# Shaping a nanobody against a DUF6932 family protein

The target, a DUF6932 family protein from Rhodobacterales: MIRIKFDYAPILAPGRHNVSKSEFTRLFVTGRGPRRLELNFSLHKLMLELEALGILCEVWVNGSFACEKQSPSDVDVVVVVWHEVFVSLSNAAKDFLYTLQVPEEKYDGCIDAFLCVEYPKDHELYEYDNPEDWAQTFGSENSDEWLKGFAVLEIGTQS

The starting nanobody: QVQLVETGGGLVQAGGSLRLSCVASGGDFIPLNVGWFRQAPGKERDFVAGIFIFEDYTYYQDSVKGRFTISRDNAKNTVYLQMNSLKPEDTAVYYCKAVVKNKDGKNRRTKVWGRGTLVTVSS

Predicted starting complex, target first:
């Protein structure tokens, strides 16, 4: 059965790619049109808010933004937080992470986000929420024709 | 497909109580977290209370802390919001939202919203 939605070629080789903010901009934004510039602005706002709240985490970027699509509708992200960090967060930071998953509010619908709390493999909750499941999800296209990479941005570096 | 249905809304006088239920059904899934949100007319949708299911961690917006309690019954796939000492400013449509992991062999996560239930608190 032919799908209505068409896949686009990935920008990154399969796997996770730790990138700096400047590398991210060069790979996905520079020279790629005004929509990506708009989306990148919203992504930077997200990263700044995570930093302001003291949330040590990774932001994983996938979807059409990580592919050769010229005008993506949004940026698909997962915010990955180590479980010991998550437990120690202020209520304001936890509230932000939970409400980040509410569509449309602070980023004009530009960010489609999920939260992943990362447990070690021997933790009783590992089977229920772990980054390897997200990597598997992010590593496939809709048609499964392409294996693809995703970008990882680290948050919480002291300035 | 996973569906969420809220029940328990209605009209209540200030100082009264209501208990909302969010029942999940459909498909084979693992709930990861559930939250209650509310939207008053002309306002943005606001977070009210949340629970991370396996951590059994609950947290609340400051304006409802001490008055509202979120809880769960995993056997019934149900999350509750007990609302006490209700005020007119609590008047809103209340929505539950879940993030679930489907057990369909693809390990995909989805965000699911309920249809909402109206709570009206009269003075």
């Amino acid at each position: 059965m032919i799908r209505i939605k068409f896949d686009y070629a990935p920008i990154l080789a399969p796997g996770r790619h730790n990138v700096s903010k400047s590398e991210f901009t060069r790979l996905f934004v520079t020279g790629r049109g005004p929509r990506r510039l708009e989306l990148n602005f919203s992504l930077h706002k997200l990263m700044l808010e995570l930093e302001a709240l003291g949330i040590l985490c990774e932001v994983w970027v996938n979807g059409s933004f990580a592919c050769e699509k010229q005008s993506p509708s949004d940026v698909d992200v997962v915010v990955v937080v180590w479980h010991e960090v998550f437990v120690s967060l202020s209520n304001a930071a936890k509230d932000f992470l939970y409400t980040l998953q509410v569509p449309e509010e602070k980023y004009d619908g530009c960010i489609d986000a999920f939260l992943c709390v990362e447990y070690p493999k021997d933790h009783e909750l590992y089977e229920y929420d772990n980054p390897e499941d997200w990597a598997q999800t992010f590593g496939s296209e809709n048609s499964d024709e392409w294996l693809k990479g995703f970008a990882v941005l680290e948050i919480g570096t002291q300035s | 497909q996973v569906q969420l249905v809220e029940t328990g809304g209605g009209l209540v006088q200030a100082g009264g109580s209501l208990r909302l239920s969010c029942v999940a059904s459909g498909g084979d899934f693992i709930p990861l977290n559930v939250g209650w949100f509310r939207q008053a007319p002309g306002k943005e949708r606001d977070f009210v209370a949340g629970i991370f299911i396996f951590e059994d961690y609950t947290y609340y917006q400051d304006s409802v802390k001490g008055r509202f309690t979120i809880s769960r019954d995993n056997a019934k796939n149900t999350v509750y919001l007990q609302m006490n000492s209700l005020k007119p400013e609590d008047t809103a449509v209340y929505y539950c939202k879940a993030v679930v992991k489907n057990k369909d062999g693809k390990n995909r996560r989805t965000k699911v919203w309920g249809r909402g239930t109206l709570v009206t608190v009269s003075s």

The site on the target combines aromatic residues, including Tyr98, Phe114 and Tyr128, with acidic ones, including Asp112, Asp129 and Asp133. The nanobody meets it with all three CDR loops and part of its framework. Numbering runs sequentially along each chain and follows no antibody scheme.

Every structure and binding outcome here comes from a structure prediction model, and none has been measured. Each step makes one change to the parent sequence, the best design up to that point.

## CDR1 beside target Tyr128 and Asp129

Step 1. Binder Leu32 rests against target Asp129. What does an aromatic ring do here, in Leu32Phe?

Result: By the model, binding is about as likely as before, and the parent sequence stays. Phe32 reaches target Tyr128 as well as Asp129, so an added contact need not be a gain.

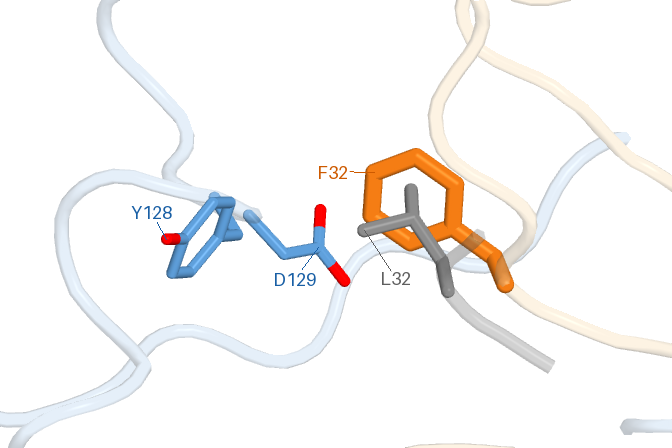
Leu32Phe, with the old side chain in gray, the new one in orange, and target Tyr128 and Asp129 in blue. Each close-up shows one of several predicted models, with close polar atoms joined by dashes; some don't hold up in repeat predictions, and the text doesn't count them.

Step 2. Binder Ile30 lies against target Tyr128. What happens when Ile30Ser makes it small and polar?

Result: The model sees no real difference, and Ile30 stays. Serine only grazes the ring, which suggests that this packing contributes little.

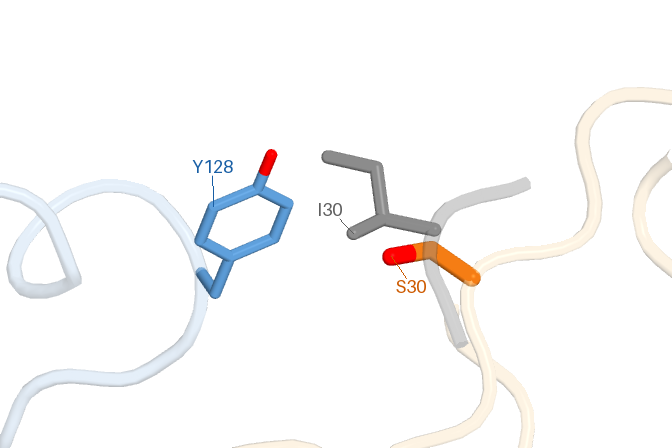
Ile30Ser beside target Tyr128.

## CDR3 near target Thr137

Step 3. Binder Lys106 just brushes target Thr137. Does removing its charge with Lys106Asn matter?

Result: The variant is predicted to be no more or less likely to bind, and is set aside. Asn106 is similarly peripheral. Some packing on target Tyr98, Thr99 and Leu115 disappears elsewhere, at no evident cost.

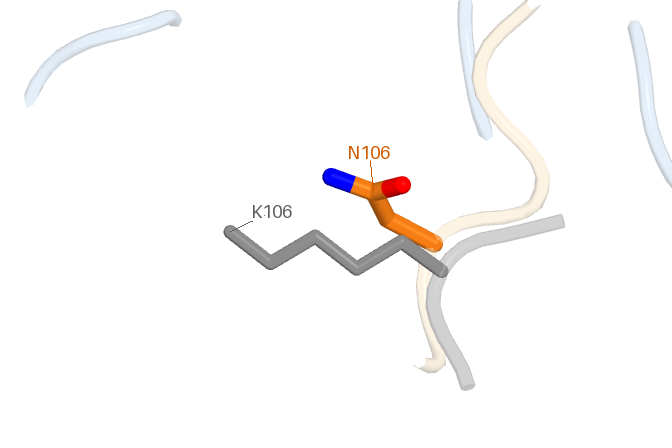
Lys106Asn, with no target residue near enough to be drawn.

Step 4. And if that lysine, at the fringe of target Thr137, turns hydrophobic through Lys106Leu?

Result: The modelled likelihood of binding holds steady, and Lys106 remains. Leucine hardly meets Thr137 either. Binder Arg108 gains a hydrogen bond to target Asn142, while binder Lys111 loses one to the backbone of target Gln101 and some packing goes. These shifts may offset each other.

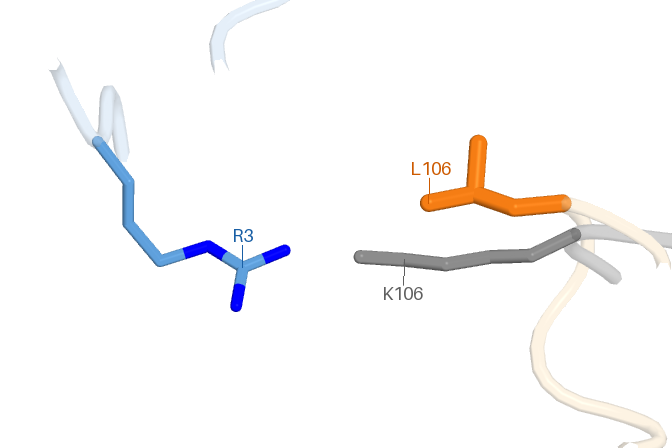
Lys106Leu with target Arg3.

## Around target Tyr128 and Phe114

Step 5. Back at binder Ile30, which leans on target Tyr128, what does the bulkier Ile30Trp bring?

Result: Binding is about equally likely, by the model, so the change is dropped. Trp30 also lies against Tyr128, and binder Lys111 loses its bond to the backbone of target Gln101. With serine, isoleucine and tryptophan all comparable, position 30 appears indifferent to size.

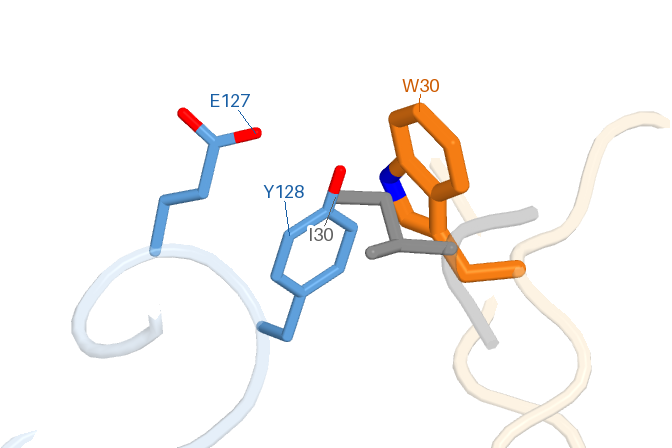
Ile30Trp beside target Glu127 and Tyr128.

Step 6. Binder Thr110, in CDR3, has no lasting contact with the target. How does Thr110Tyr fare?

Result: The prediction is essentially unchanged, and Thr110 stays. Tyrosine finds no stable partner either, which probably explains the tie.

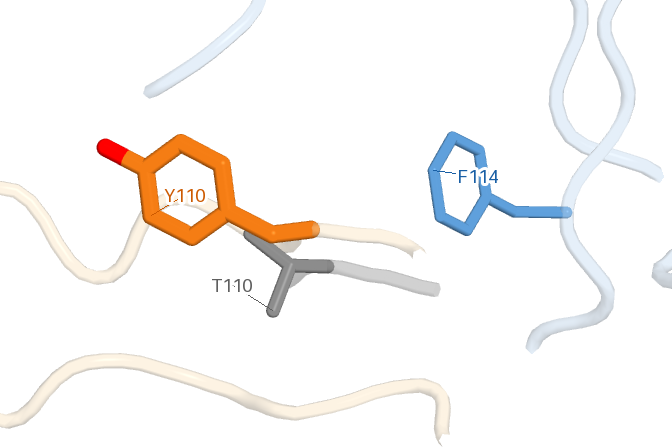
Thr110Tyr with target Phe114.

Step 7. Binder Lys101 forms a salt bridge with target Asp133 and a hydrogen bond to the backbone of target Glu127. What follows when Lys101Asp reverses its charge?

Result: The model finds this design less likely to bind, and Lys101 is retained. The variant cannot be placed on the target with confidence, so its contacts are unknown. A plausible reason for the decline is that aspartate would repel Asp133 and cannot donate a hydrogen bond to a backbone carbonyl.

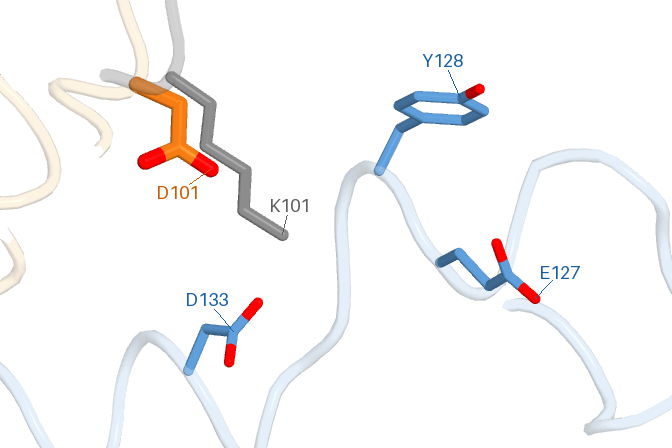
Lys101Asp with target Glu127, Tyr128 and Asp133.

## The aromatic residues of CDR2

Step 8. Binder Tyr57 hydrogen-bonds to Asn91 and Lys94 on a target helix and lies along that lysine. What does an acid do there, in Tyr57Asp?

Result: Predicted binding is about as likely as for the parent sequence, which stands. Asp57 only skims target Phe86, Val87 and Lys94, forming no salt bridge. The tyrosine's contacts seem dispensable.

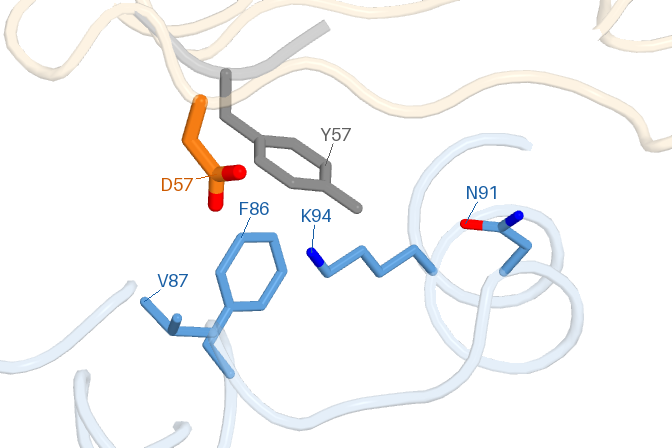
Tyr57Asp with target Phe86, Val87, Asn91 and Lys94.

Step 9. Binder Phe54 sits against target Leu125 and Tyr128. How does the larger ring of Phe54Trp compare?

Result: The model rates the two about level, and Phe54 stays. Tryptophan keeps Tyr128 but gives up Leu125, and packing on target Lys94, Thr99 and Leu115 lapses elsewhere. The extra ring area apparently finds no use.

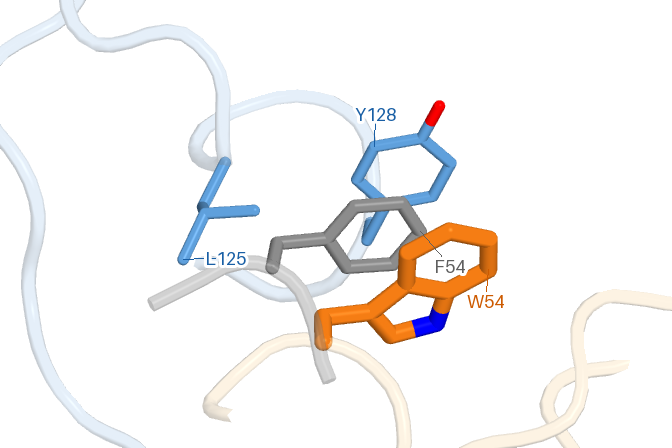
Phe54Trp beside target Leu125 and Tyr128.

## Target Tyr98 and the acidic residues

Step 10. Binder Asn33, in CDR1, touches target Tyr98. What happens with the long, positive side chain of Asn33Arg?

Result: By the model, the design is far more likely to bind, and it becomes the parent sequence. Arg33 lies against target Tyr98, Gln101 and Leu115, hydrogen-bonds to the Leu115 backbone and forms a salt bridge with Asp129. Binder Phe52 also gains packing on target Leu97, and binder Glu55 on target Phe86 and Val117, though binder Phe47 leaves target Thr99. Arginine probably suits this mixed surface because its stem can pack while its charged tip reaches partners too distant for asparagine.

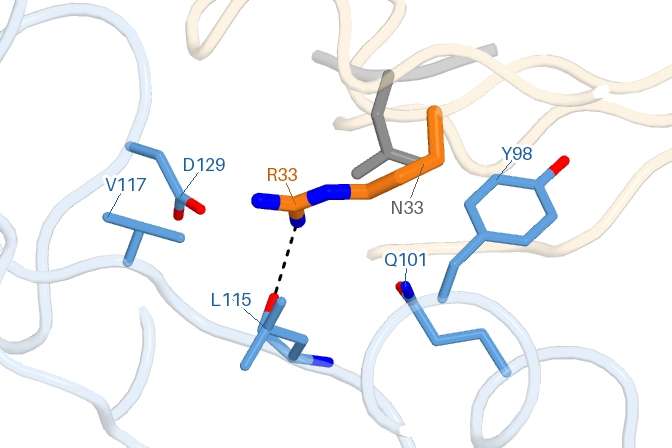
Asn33Arg among target Tyr98, Gln101, Leu115, Val117 and Asp129.

Step 11. Binder Asn107, in CDR3, rests on target Asp133. Asn107Asp keeps the shape and adds a charge: what is the effect?

Result: Binding becomes far less likely in the model, and the change is discarded. Asp107 sits close to the like charge of Asp133, and a salt bridge that the current parent sequence makes from binder Lys106 to target Asp144 is lost. Repulsion is the likely cause.

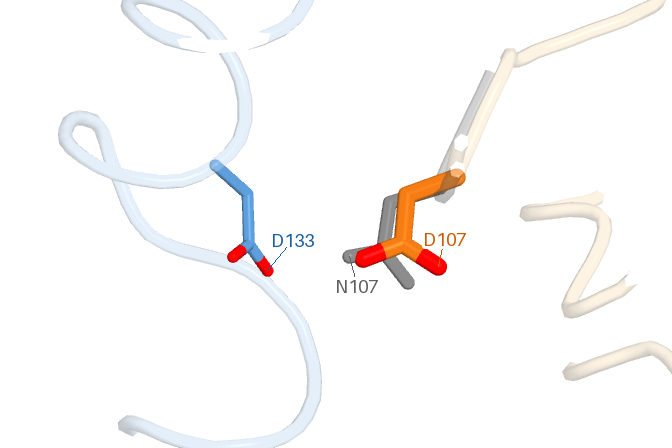
Asn107Asp beside target Asp133.

Step 12. Binder Gly50, in CDR2, makes only faint contact with target Tyr98. What does the added methyl of Gly50Ala do?

Result: This variant is predicted to be far less likely to bind, so Gly50 stays. Alanine does pack against Tyr98, but hydrogen bonds vanish between the binder's Val34 backbone and Tyr98, and between binder Arg33 and the target's Leu115 backbone. Binder Leu32 also leaves target Asp129. The methyl may crowd Tyr98 and unsettle CDR1.

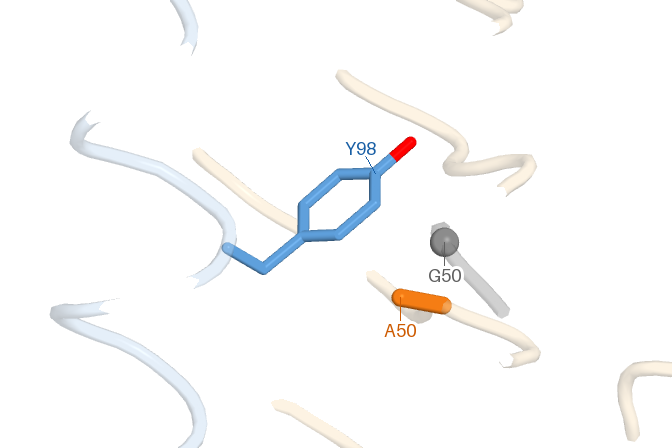
Gly50Ala beside target Tyr98.

Step 13. Binder Lys111, in CDR3, forms a salt bridge with target Asp112, hydrogen-bonds to the backbones of target Gln101 and Ala113, and lies against Gln101 and Phe114. Does Lys111Arg, with the same charge, make a difference?

Result: The model finds it more likely to bind, and Arg111 joins Arg33 in the parent sequence. Arginine keeps the same polar partners and the packing on Phe114, but no longer packs against Gln101. The contacts alone do not explain the gain; perhaps the broad guanidinium group meets those partners with better geometry.

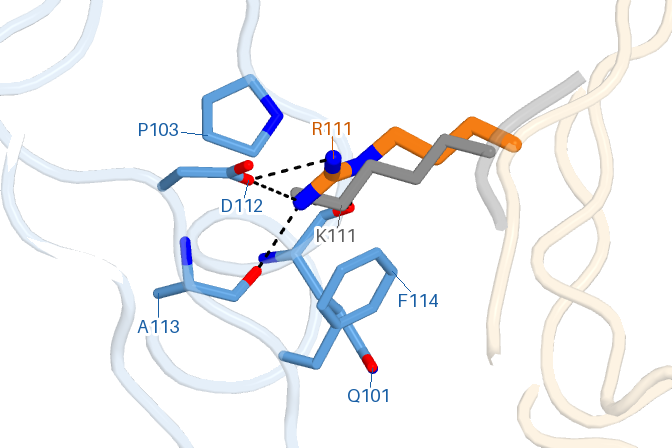
Lys111Arg with target Gln101, Pro103, Asp112, Ala113 and Phe114.

## Where CDR1 and CDR2 meet the target

Step 14. Binder Gly50 still scarcely reaches target Tyr98. What about the rigid ring of Gly50Pro?

Result: Far less likely to bind, says the model, and glycine is kept. Pro50 presses on Tyr98. A few contacts appear elsewhere, but the binder's Val34 backbone loses its bond to Tyr98, and packing on target Leu97 and Gln101 goes. Alanine and proline cost the same hydrogen bond, which suggests that Tyr98 needs the room glycine leaves.

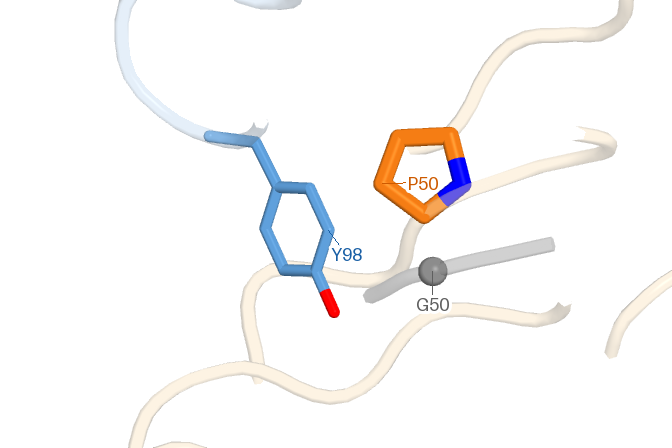
Gly50Pro beside target Tyr98.

Step 15. Binder Glu55 lies against target Phe86 and Val117 and hydrogen-bonds to target Tyr119. What happens when Glu55Asp shortens it by one carbon?

Result: The modelled likelihood of binding falls sharply, and Glu55 stays. Asp55 bonds to target Tyr98 instead, and the nanobody shifts on the target. New contacts form around target Gln101 and Val102, but binder Arg33 loses its hold on Tyr98 and the Leu115 backbone. Since the charge is unchanged, reach is probably what matters.

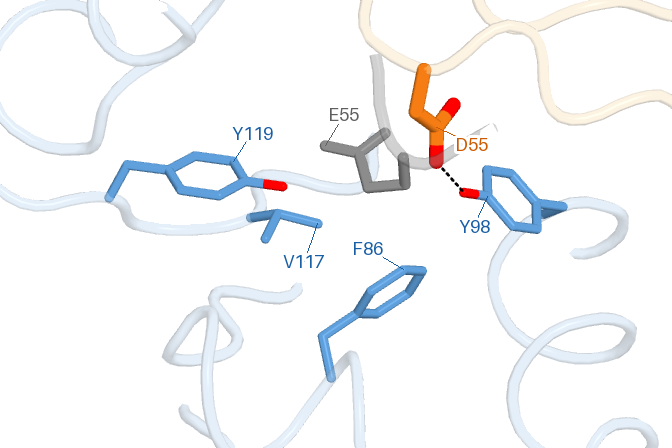
Glu55Asp with target Phe86, Tyr98, Val117 and Tyr119.

Step 16. Binder Arg33 now rests on target Tyr98 and Gln101, bonds to the Leu115 backbone and pairs with Asp129. How does a neutral amide compare, in Arg33Gln?

Result: By the model, the variant is less likely to bind, and Arg33 remains. Glutamine keeps the packing and hydrogen-bonds to Gln101, but lacks the links to Leu115 and Asp129. Asparagine lacks them too, so they probably account for arginine's advantage.

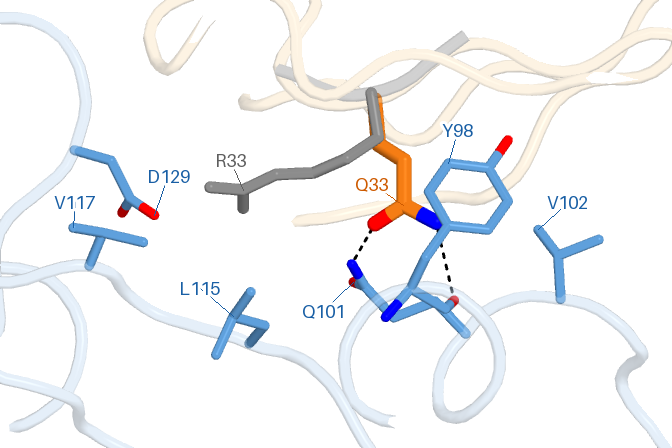
Arg33Gln among target Tyr98, Gln101, Val102, Leu115, Val117 and Asp129.

## The whole interface

The best design carries Asn33Arg and Lys111Arg. The model places it confidently and finds it far more likely to bind than the starting nanobody.

Its sequence: QVQLVETGGGLVQAGGSLRLSCVASGGDFIPLRVGWFRQAPGKERDFVAGIFIFEDYTYYQDSVKGRFTISRDNAKNTVYLQMNSLKPEDTAVYYCKAVVKNKDGKNRRTRVWGRGTLVTVSS

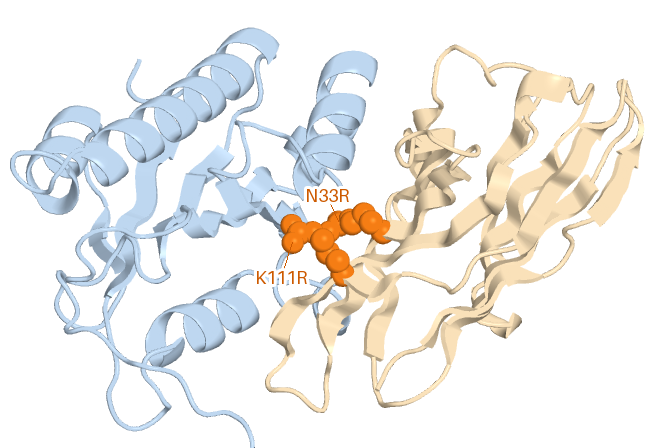
The final complex, with the target in pale blue, the binder in pale orange, and binder Arg33 and Arg111 as orange spheres.

What does this target want from a binder? The predictions favor long, positive side chains that pair with a target acid while also bonding to the target's backbone: binder Arg33 with Asp129, Lys101 with Asp133, and Arg111 with Asp112. They also favor glutamate at binder position 55, long enough to reach target Tyr119, and glycine at 50, leaving room for target Tyr98 among binder Phe47, Phe52 and Tyr59, whose own roles are untested.

Binder positions 30, 32, 54, 57, 106 and 110 tolerate the changes tried, without gain. What the predictions disfavor is a shorter acid at 55, added bulk at 50, and negative charge at 101 or 107, next to target Asp133.